Our starting design is a nanobody of 121 residues, directed at a thiol-disulfide oxidoreductase from Actinomycetota.

The target: MRPLMIFDGDCGFCTASVNVIRRWIRPDCDIEPWQYTDLPQFNLTPEECTQAVQFVDANRRVSSGSRAVMAMLRTAPLPWPVVGAIGDLPGIAWVANRTYKWIALNREKLPGSTPACSVPAA

The starting nanobody: QVQLVESGGGLVQAGGSLRLSCAASGFTSRVWRMEWYRQAPGKEREGVALIYGGGHGTRYADSVKGRFTISRDNAKNTVYLQMNSLKPEDTAVYYCNVASFSRGAGPEQYWGQGTQVTVSA

Predicted structure:
């Protein structure tokens, strides 16, 4: 299968980030909102996809959060695969994961967060 | 060329009903979410209801829950908002928003021009 990056379509920051990725990084993978994706085939839940971006590789292996970002970079033209490889090194991966989690917890406050959806979850 | 055309707005007495329509045309990408927003004079635009494509359900603002129903006609590519038990507080311009994506173009959103709903006492 083609590699697939799954993001939260209801998140304005996440959607803006996808548009930046497509324009400037140009990864060789498909990108879909989780609200469109058949999640059970990847053993994913809406909650997991809302909390962190997911990346499914050609062998159907799933990465989340900062690791998903690094995996996505590895599909892009040079120099992005080098950045992805460095980001998965021990130590660096830990820092990247902590940074990703901080951003994910504060994404409502981040620039480019034109609301993709303003109806609160019930 | 993508076009969203809202209709069905107007003046109605409190307790009455209206049905808004948003006809979407010109999409070559998949529409995965359709929403209604409203903006009353002097207030910020707020979300009213949404419906996901493919049967992932609906959501409503607390202020309209139980009174408004969102639905979608896939054959006509049209979203509806059935507004019952209208109150003067529901007076606003109602906007349709459609989210689409394609693997070539990525995620995009489109807005309609709005339709006025006025609820008199």
């Amino acid at each position: 299968m083609r590699p697939l990056m799954i993001f939260d379509g209801d998140c304005g920051f996440c959607t803006a980030s996808v548009n930046v990725i497509r324009r400037w990084i140009r990864p060789d993978c498909d990108i879909e909102p989780w609200q469109y994706t058949d999640l059970p085939q990847f053993n994913l839940t809406p909650e997991e996809c809302t909390q962190a971006v997911q990346f499914v590789d050609a062998n159907r292996r799933v990465s989340s959060g900062s690791r998903a970002v690094m995996a996505m970079l590895r599909t892009a033209p040079l120099p992005w695969p080098v950045v992805g490889a460095i980001g998965d090194l021990p130590g660096i991966a830990w820092v990247a994961n902590r940074t990703y989690k901080w951003i994910a917890l504060n994404r409502e406050k981040l620039p480019g967060s034109t609301p993709a959806c303003s109806v609160p979850a019930a | 060329q993508v076009q969203l055309v809202e209709s069905g707005g107007g003046l109605v007495q409190a307790g009455g009903s209206l049905r808004l329509s948003c006809a979407a045309s010109g999409f070559t990408s998949r529409v995965w979410r359709m929403e209604w927003y409203r903006q009353a004079p002097g207030k910020e635009r707020e979300g009213v209801a949404l419906i996901y494509g493919g049967g992932h359900g609906t959501r409503y603002a607390d202020s309209v829950k139980g009174r408004f129903t969102i639905s979608r006609d896939n054959a006509k590519n049209t979203v509806y908002l059935q507004m019952n038990s209208l109150k003067p507080e529901d007076t606003a311009v109602y906007y349709c928003n459609v989210a689409s994506f394609s693997r070539g173009a990525g995620p995009e959103q489109y807005w309609g021009q709005g339709t006025q709903v006025t609820v008199s006492a």

Every structure here is a model, and every effect on binding is a prediction drawn from it. Numbering runs sequentially along each chain. Replacements are always in the nanobody, and the residues they touch belong to the target.

All three binding loops take part. In CDR1, R30 and W32 lie against the target's Y36, while R33 forms a salt bridge with the target's D10. In CDR2, Y52 hydrogen-bonds to that same aspartate, and L50 meets the target's C-terminal tail. In CDR3, F101 covers the target's E32, P33 and Y36, and the loop continues along the helix bearing T15, V18, N19 and R22.

## Mutant 1

We begin in CDR3 with G104->L and P107->H. The glycine's backbone hydrogen-bonds to R22, and the proline rests on F7, T15, V18 and N19.

The modelled interface improves, making this the incumbent, the design to beat. L104 keeps the backbone bond. H107 touches F7, V18 and I31, and hydrogen-bonds to N19 through its own backbone and to the backbone of I31. Histidine offers donors that proline lacks, which may explain the gain, though the replacements come as a pair.

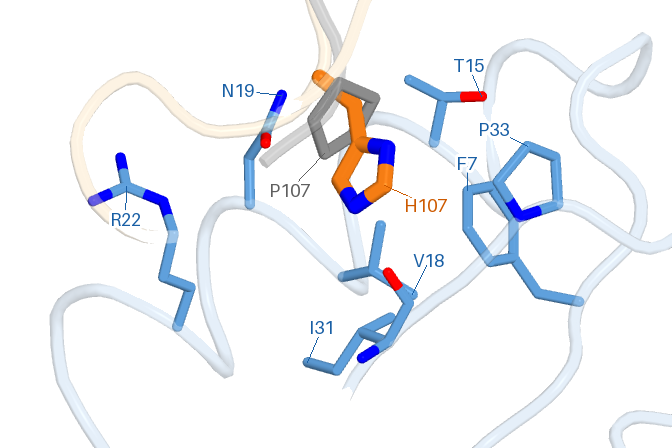
P107->H near F7, N19 and I31, with the old side chain gray, the new one orange and target residues blue. Throughout, dashed lines are the polar contacts of just the one model drawn; some don't hold up in repeat predictions, and the text doesn't count them.

## Mutant 2

Next come R30->F, G54->Y, A105->S and G106->A. R30 leans on Y36, G54 has a backbone bond with Q35, and the CDR3 pair skims the helix.

This scores below the incumbent. F30 and Y54 both reach Y36, and A106 settles against F7, T15 and V18. Hydrogen bonds from the nanobody's Y37 and L104 disappear, but others form, so the contacts leave the loss unexplained.

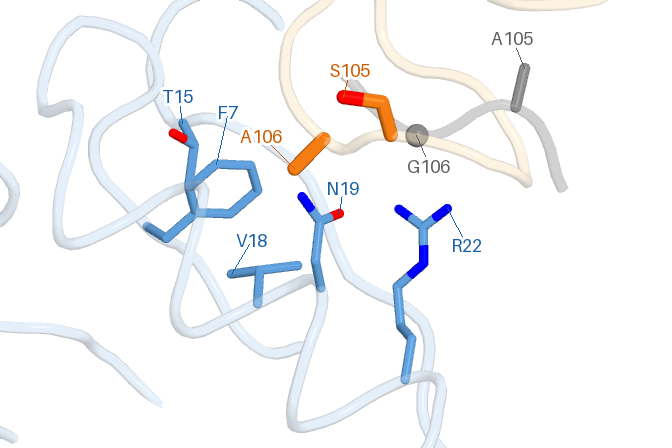
G106->A and A105->S near V18, N19 and R22, with the old binder overlaid on the new pose.

## Mutant 3

In CDR2 we try Y52->A and G54->N. The tyrosine bonds to D10 and lies against D10 and Q35; the glycine bonds to Q35's backbone.

Computed binding drops sharply, and the nanobody cannot be placed reliably. Alanine has neither ring nor hydroxyl, a plausible cause, though N54 may contribute.

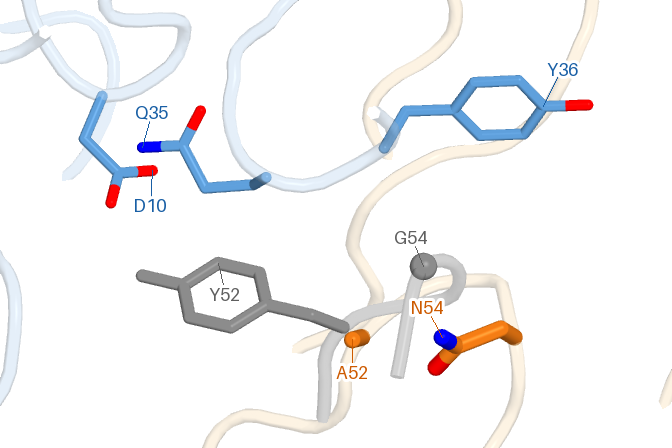
Y52->A and G54->N near D10 and Q35, overlaid on the earlier pose.

## Mutant 4

Y52->M changes the same partner of D10, while L104->F alters a residue whose backbone holds R22.

The mutant scores far below the incumbent, with no dependable pose. Methionine supplies bulk but cannot donate a side-chain hydrogen bond to the aspartate.

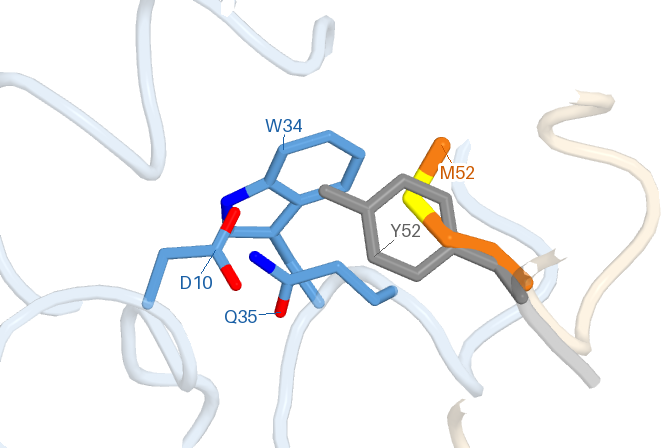
Y52->M beside D10, W34 and Q35.

## Mutant 5

Now Y52->L, again facing D10, is paired with G53->S, where glycine only grazes Q35.

The pair is expected to hurt badly, and the binding mode becomes uncertain. Greasy leucine seems a poor neighbor for a carboxylate, although the serine could also matter.

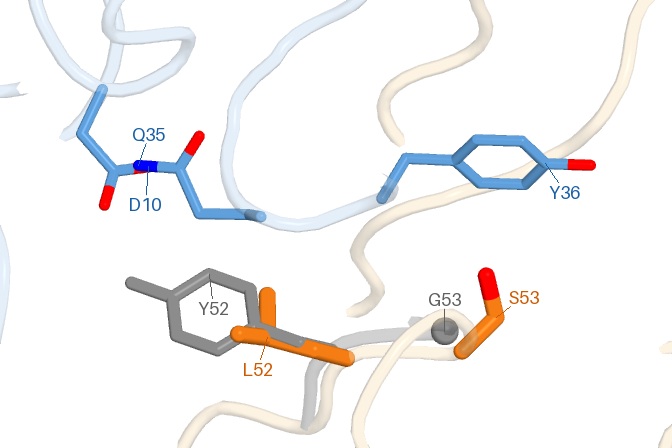
Y52->L and G53->S near D10 and Q35, overlaid on the earlier pose.

## Mutant 6

Here we make R30->S, G47->D, L50->S and F101->I. R30 touches Y36, framework G47 brushes S118, L50 meets V119, and F101 covers E32, P33 and Y36.

The modelled interface deteriorates severely, leaving no trustworthy placement. Several packing side chains shrink together, so we cannot blame just one.

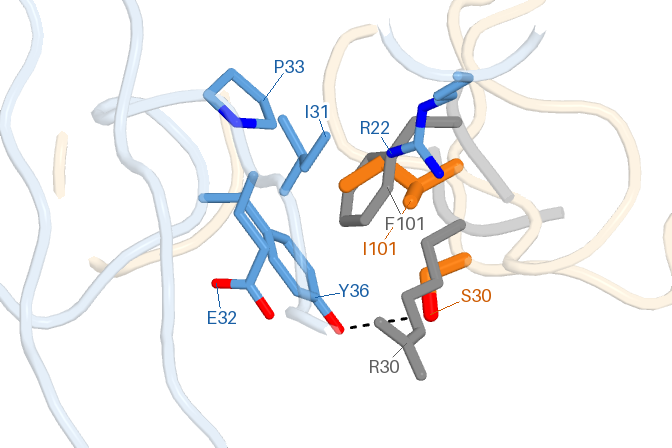
F101->I and R30->S near E32, P33 and Y36.

## Mutant 7

V48->I changes a framework residue without steady target contact, and F101->L changes the ring over P33 and Y36.

Computed binding goes down steeply, and no convincing pose emerges. Because the framework replacement is conservative, suspicion falls on position 101: a flat ring probably fits against proline and tyrosine better than a branched chain does.

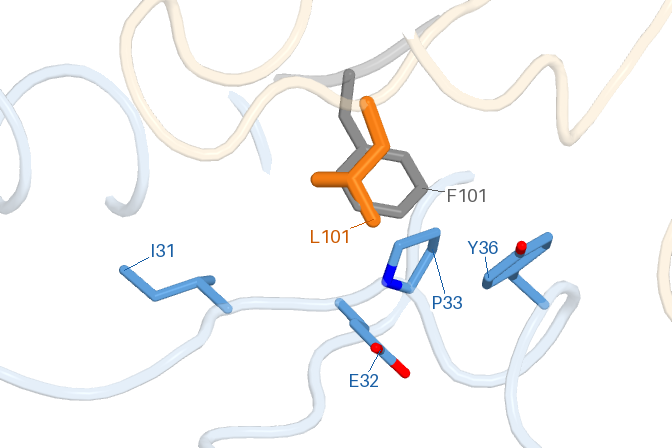
F101->L beside E32, P33 and Y36.

## Mutant 8

Within CDR3 we try R103->Y, G106->P and Q109->E. The arginine pairs with the target's D30 but sits near the like-charged R2. G106 skims N19 and R22, and Q109 grazes A116.

This scores above the incumbent and takes its place. Y103 lies against R22 and bonds to it through the backbone, as L104 formerly did. P106 nestles among V18, N19, R22 and I31, while E109 makes no lasting contact. Added packing, a stiffer loop and relief of charge repulsion may together outweigh the lost salt bridge.

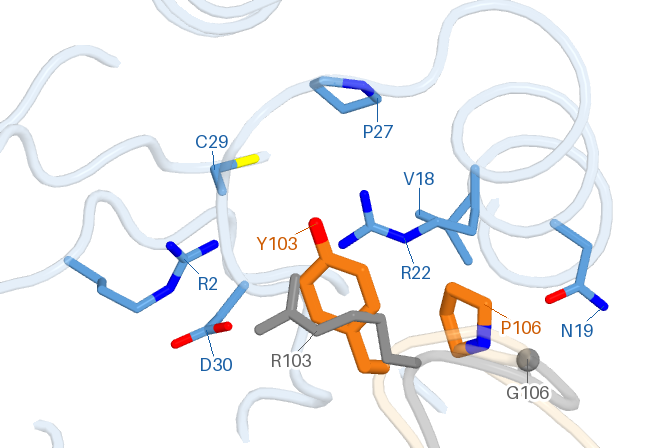
R103->Y and G106->P near R2, V18, R22 and D30.

## Mutant 9

Consider R30->Q, E46->P, L50->E and Y103->H. R30 bonds to Y36, framework E46 has no steady partner, L50 touches V119, and Y103 rests on R22.

The modelled interface deteriorates greatly. Q30 preserves the Y36 contacts, but H103 retains only its backbone bond. E50 and the nanobody's E35 now sit close to the target's D10, suggesting repulsion among acids.

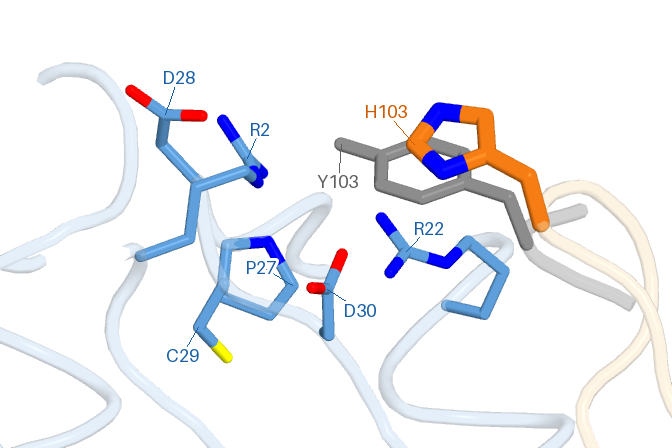
Y103->H near R22 and D30.

## Mutant 10

G47->I, Y52->R and Y103->K alter a light touch on V119, the bond to D10 and the packing against R22, respectively.

Computed binding falls a long way, with no reliable pose. Arginine might seem a natural partner for D10, yet in this combination it does not stand in for tyrosine. Lysine may also be unwelcome beside R22.

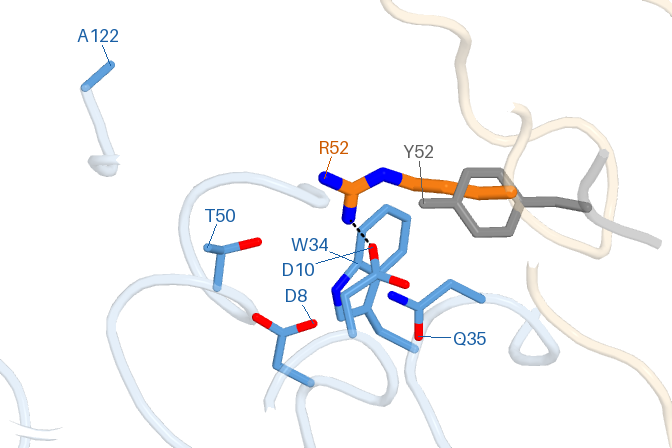
Y52->R near D10, Q35 and A122.

## Mutant 11

We now combine Y52->W, F101->H, Y103->R and L104->Q. The three aromatics face D10, the P33 patch and R22, while L104 only brushes R22.

The result scores far below the incumbent, and the pose shifts. W52 keeps the D10 and Q35 contacts, but H101 touches only P33. R103 regains the salt bridge to D30 while leaving R22, and P106 loses I31. Thinner CDR3 packing is a likely contributor.

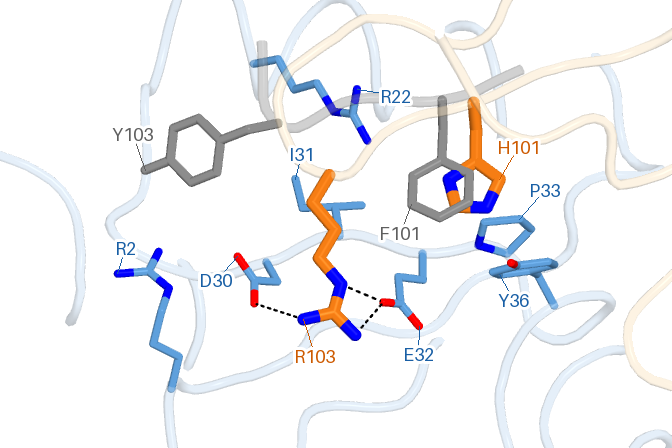
Y103->R and F101->H near R22, D30 and P33.

## Mutant 12

E46->F and A49->W sit in the framework, with little or no target contact. They accompany Y52->K, opposite D10, and P106->H, against the helix.

These are expected to hurt greatly, and the model settles on no clear placement. Two well-engaged side chains are gone, and tryptophan may strain the nanobody's core.

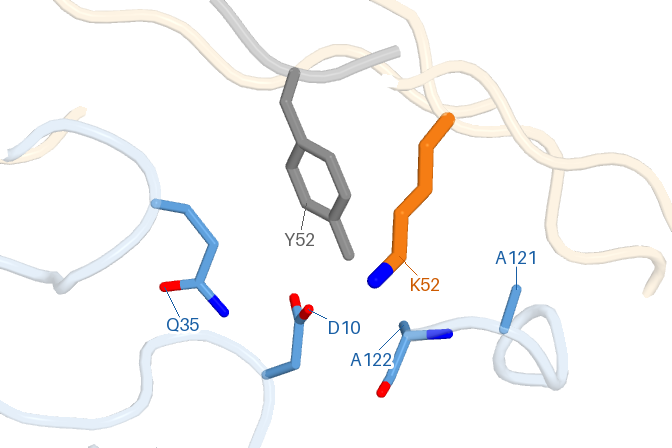
Y52->K near D10 and Q35, overlaid on the earlier pose.

## Mutant 13

Staying in CDR3, we make F101->Y, Y103->R, L104->D and H107->P. F101 covers the P33 patch, Y103 and more lightly L104 meet R22, and H107 touches T15 and bonds to N19.

Computed binding plunges, and the pose is unresolved. Proline removes the backbone donor at 107, but the starting design had it too, so it is unlikely to be the whole story.

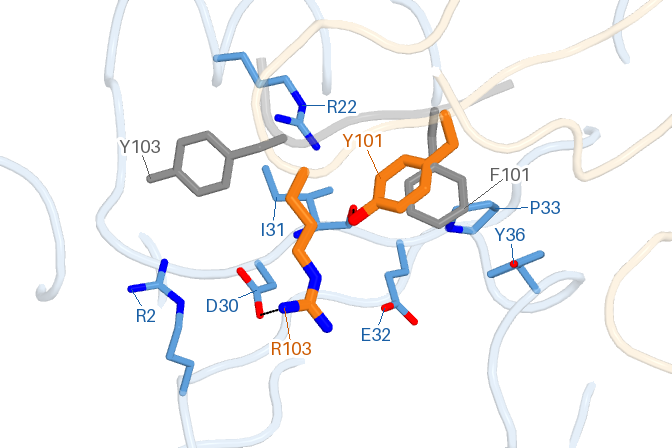
Y103->R and F101->Y near R22, E32 and P33.

## Mutant 14

The replacements are R30->V, Y103->W, P106->V and H107->Q. The outgoing arginine bonds to Y36, and the other three line the helix from T15 to R22.

The modelled interface deteriorates markedly. Q107 adds a bond to T15, but V30 loses the one to Y36. W103 packs toward D30 and E32 instead of R22, and V106 scarcely reaches N19. Losing proline's snug fit probably matters.

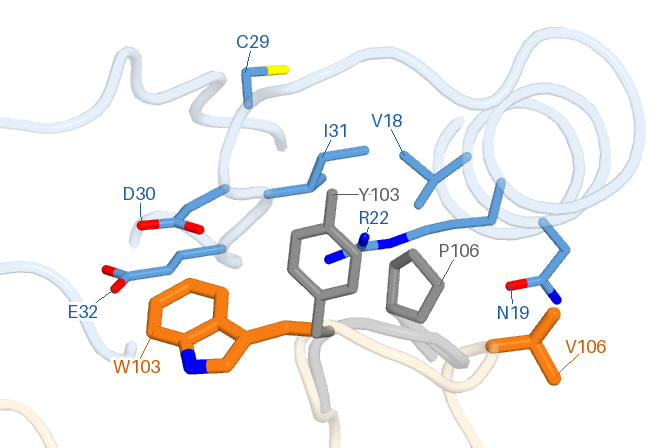
Y103->W and P106->V near N19, R22, D30 and E32.

## Mutant 15

F101->A shrinks the residue over P33 and Y36, while P106->F enlarges the one against V18, N19, R22 and I31.

This scores far below the incumbent and yields no credible pose. One site may be left empty and the other overfilled.

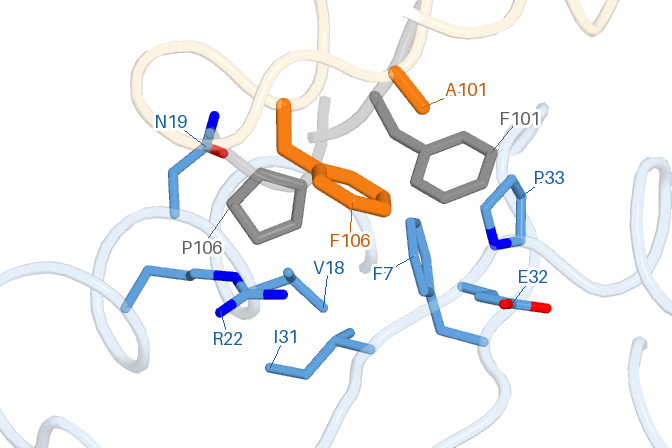
P106->F and F101->A near V18, I31 and P33.

## Mutant 16

G47->D and V48->Y change framework residues that graze V119. Y103->S and H107->N change the partners of R22 and of T15 and N19.

Computed binding goes down heavily. D47 bonds to the backbone of S118 and V119, and N107 to T15 and the backbone of G9. However, packing between 103 and R22 disappears, as do the bond from 107 to N19 and P106's contact with I31. The new hydrogen bonds apparently do not compensate.

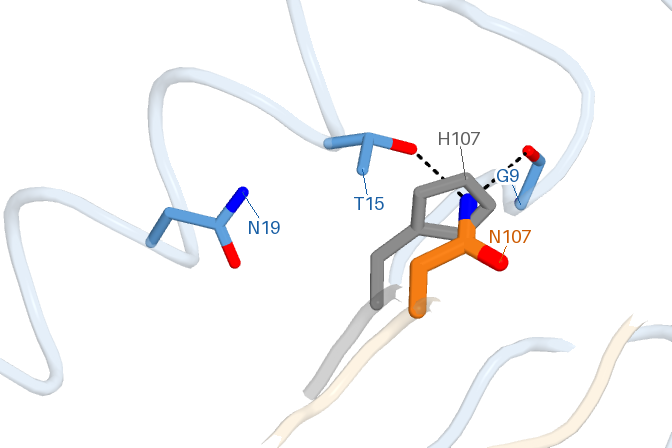
H107->N beside G9, T15 and N19.

## Mutant 17

Now take R30->K, L50->R, G53->T and G54->A. R30 bonds to Y36 and L50 touches V119, while the glycines make little or no contact.

Together they are expected to help, and we have a new incumbent. R50 keeps V119 and bonds to the backbone of P120. K30 loses its hydrogen bond but stays against Y36, joined by A54 and, faintly, T53. The nanobody's Y52 and R59 now engage A122. A better grip on the tail is plausible, and a positive charge may suit nearby D10, though no replacement is tested alone.

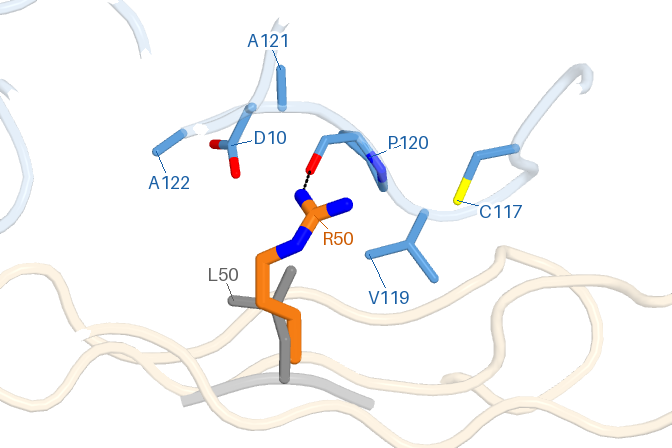
L50->R near D10, V119 and P120.

## Mutant 18

Here we try R50->H, Y52->W, F101->Y and H107->L. The outgoing residues hold V119 and P120; D10, Q35 and A122; the P33 patch; and T15 and N19, respectively.

The modelled interface deteriorates drastically, and no pose can be trusted. Even aromatic substitutes may fit poorly, but four contact positions change at once.

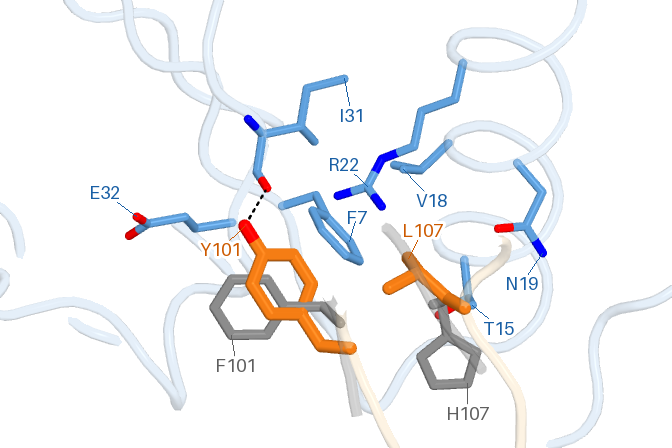
F101->Y and H107->L near T15, N19 and E32.

## What this target wants

The best design is mutant 17, which also carries the replacements of mutants 1 and 8. It scores far above the start, with a confidently predicted interface.

Its sequence: QVQLVESGGGLVQAGGSLRLSCAASGFTSKVWRMEWYRQAPGKEREGVARIYTAGHGTRYADSVKGRFTISRDNAKNTVYLQMNSLKPEDTAVYYCNVASFSYLAPHEEYWGQGTQVTVSA

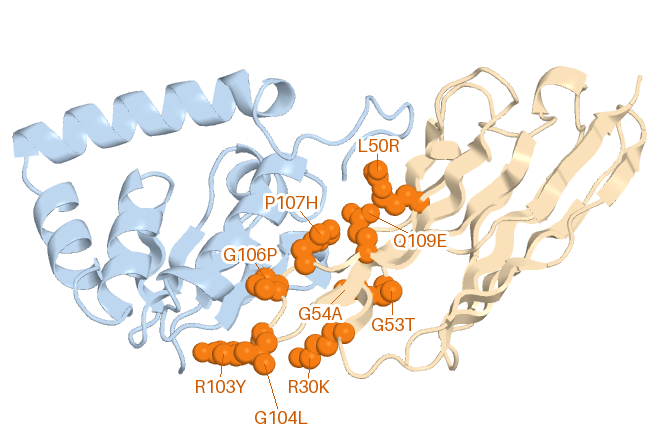
The final complex, with the target pale blue, the nanobody pale orange and side chains that differ from the start as orange spheres.

The predictions favor keeping the nanobody's Y52, a ring with a hydrogen-bond donor for the target's D10, and F101, a flat hydrophobic cover for P33 and Y36. Every mutant that changes either scores far lower, although always with other replacements present. The nanobody's W32 and R33 also engage these sites, but are never varied.

Along the target's helix, the models prefer tyrosine at nanobody position 103 against R22, compact proline at 106, and histidine at 107, touching T15 with its backbone free to bond to N19. Toward the tail, they favor long, positive arginine at 50, accompanied by small alanine at 54 against Y36.

They argue against an acid at 50 near D10, against giving up the aromatic anchors, and against trading close CDR3 packing for extra polar contacts.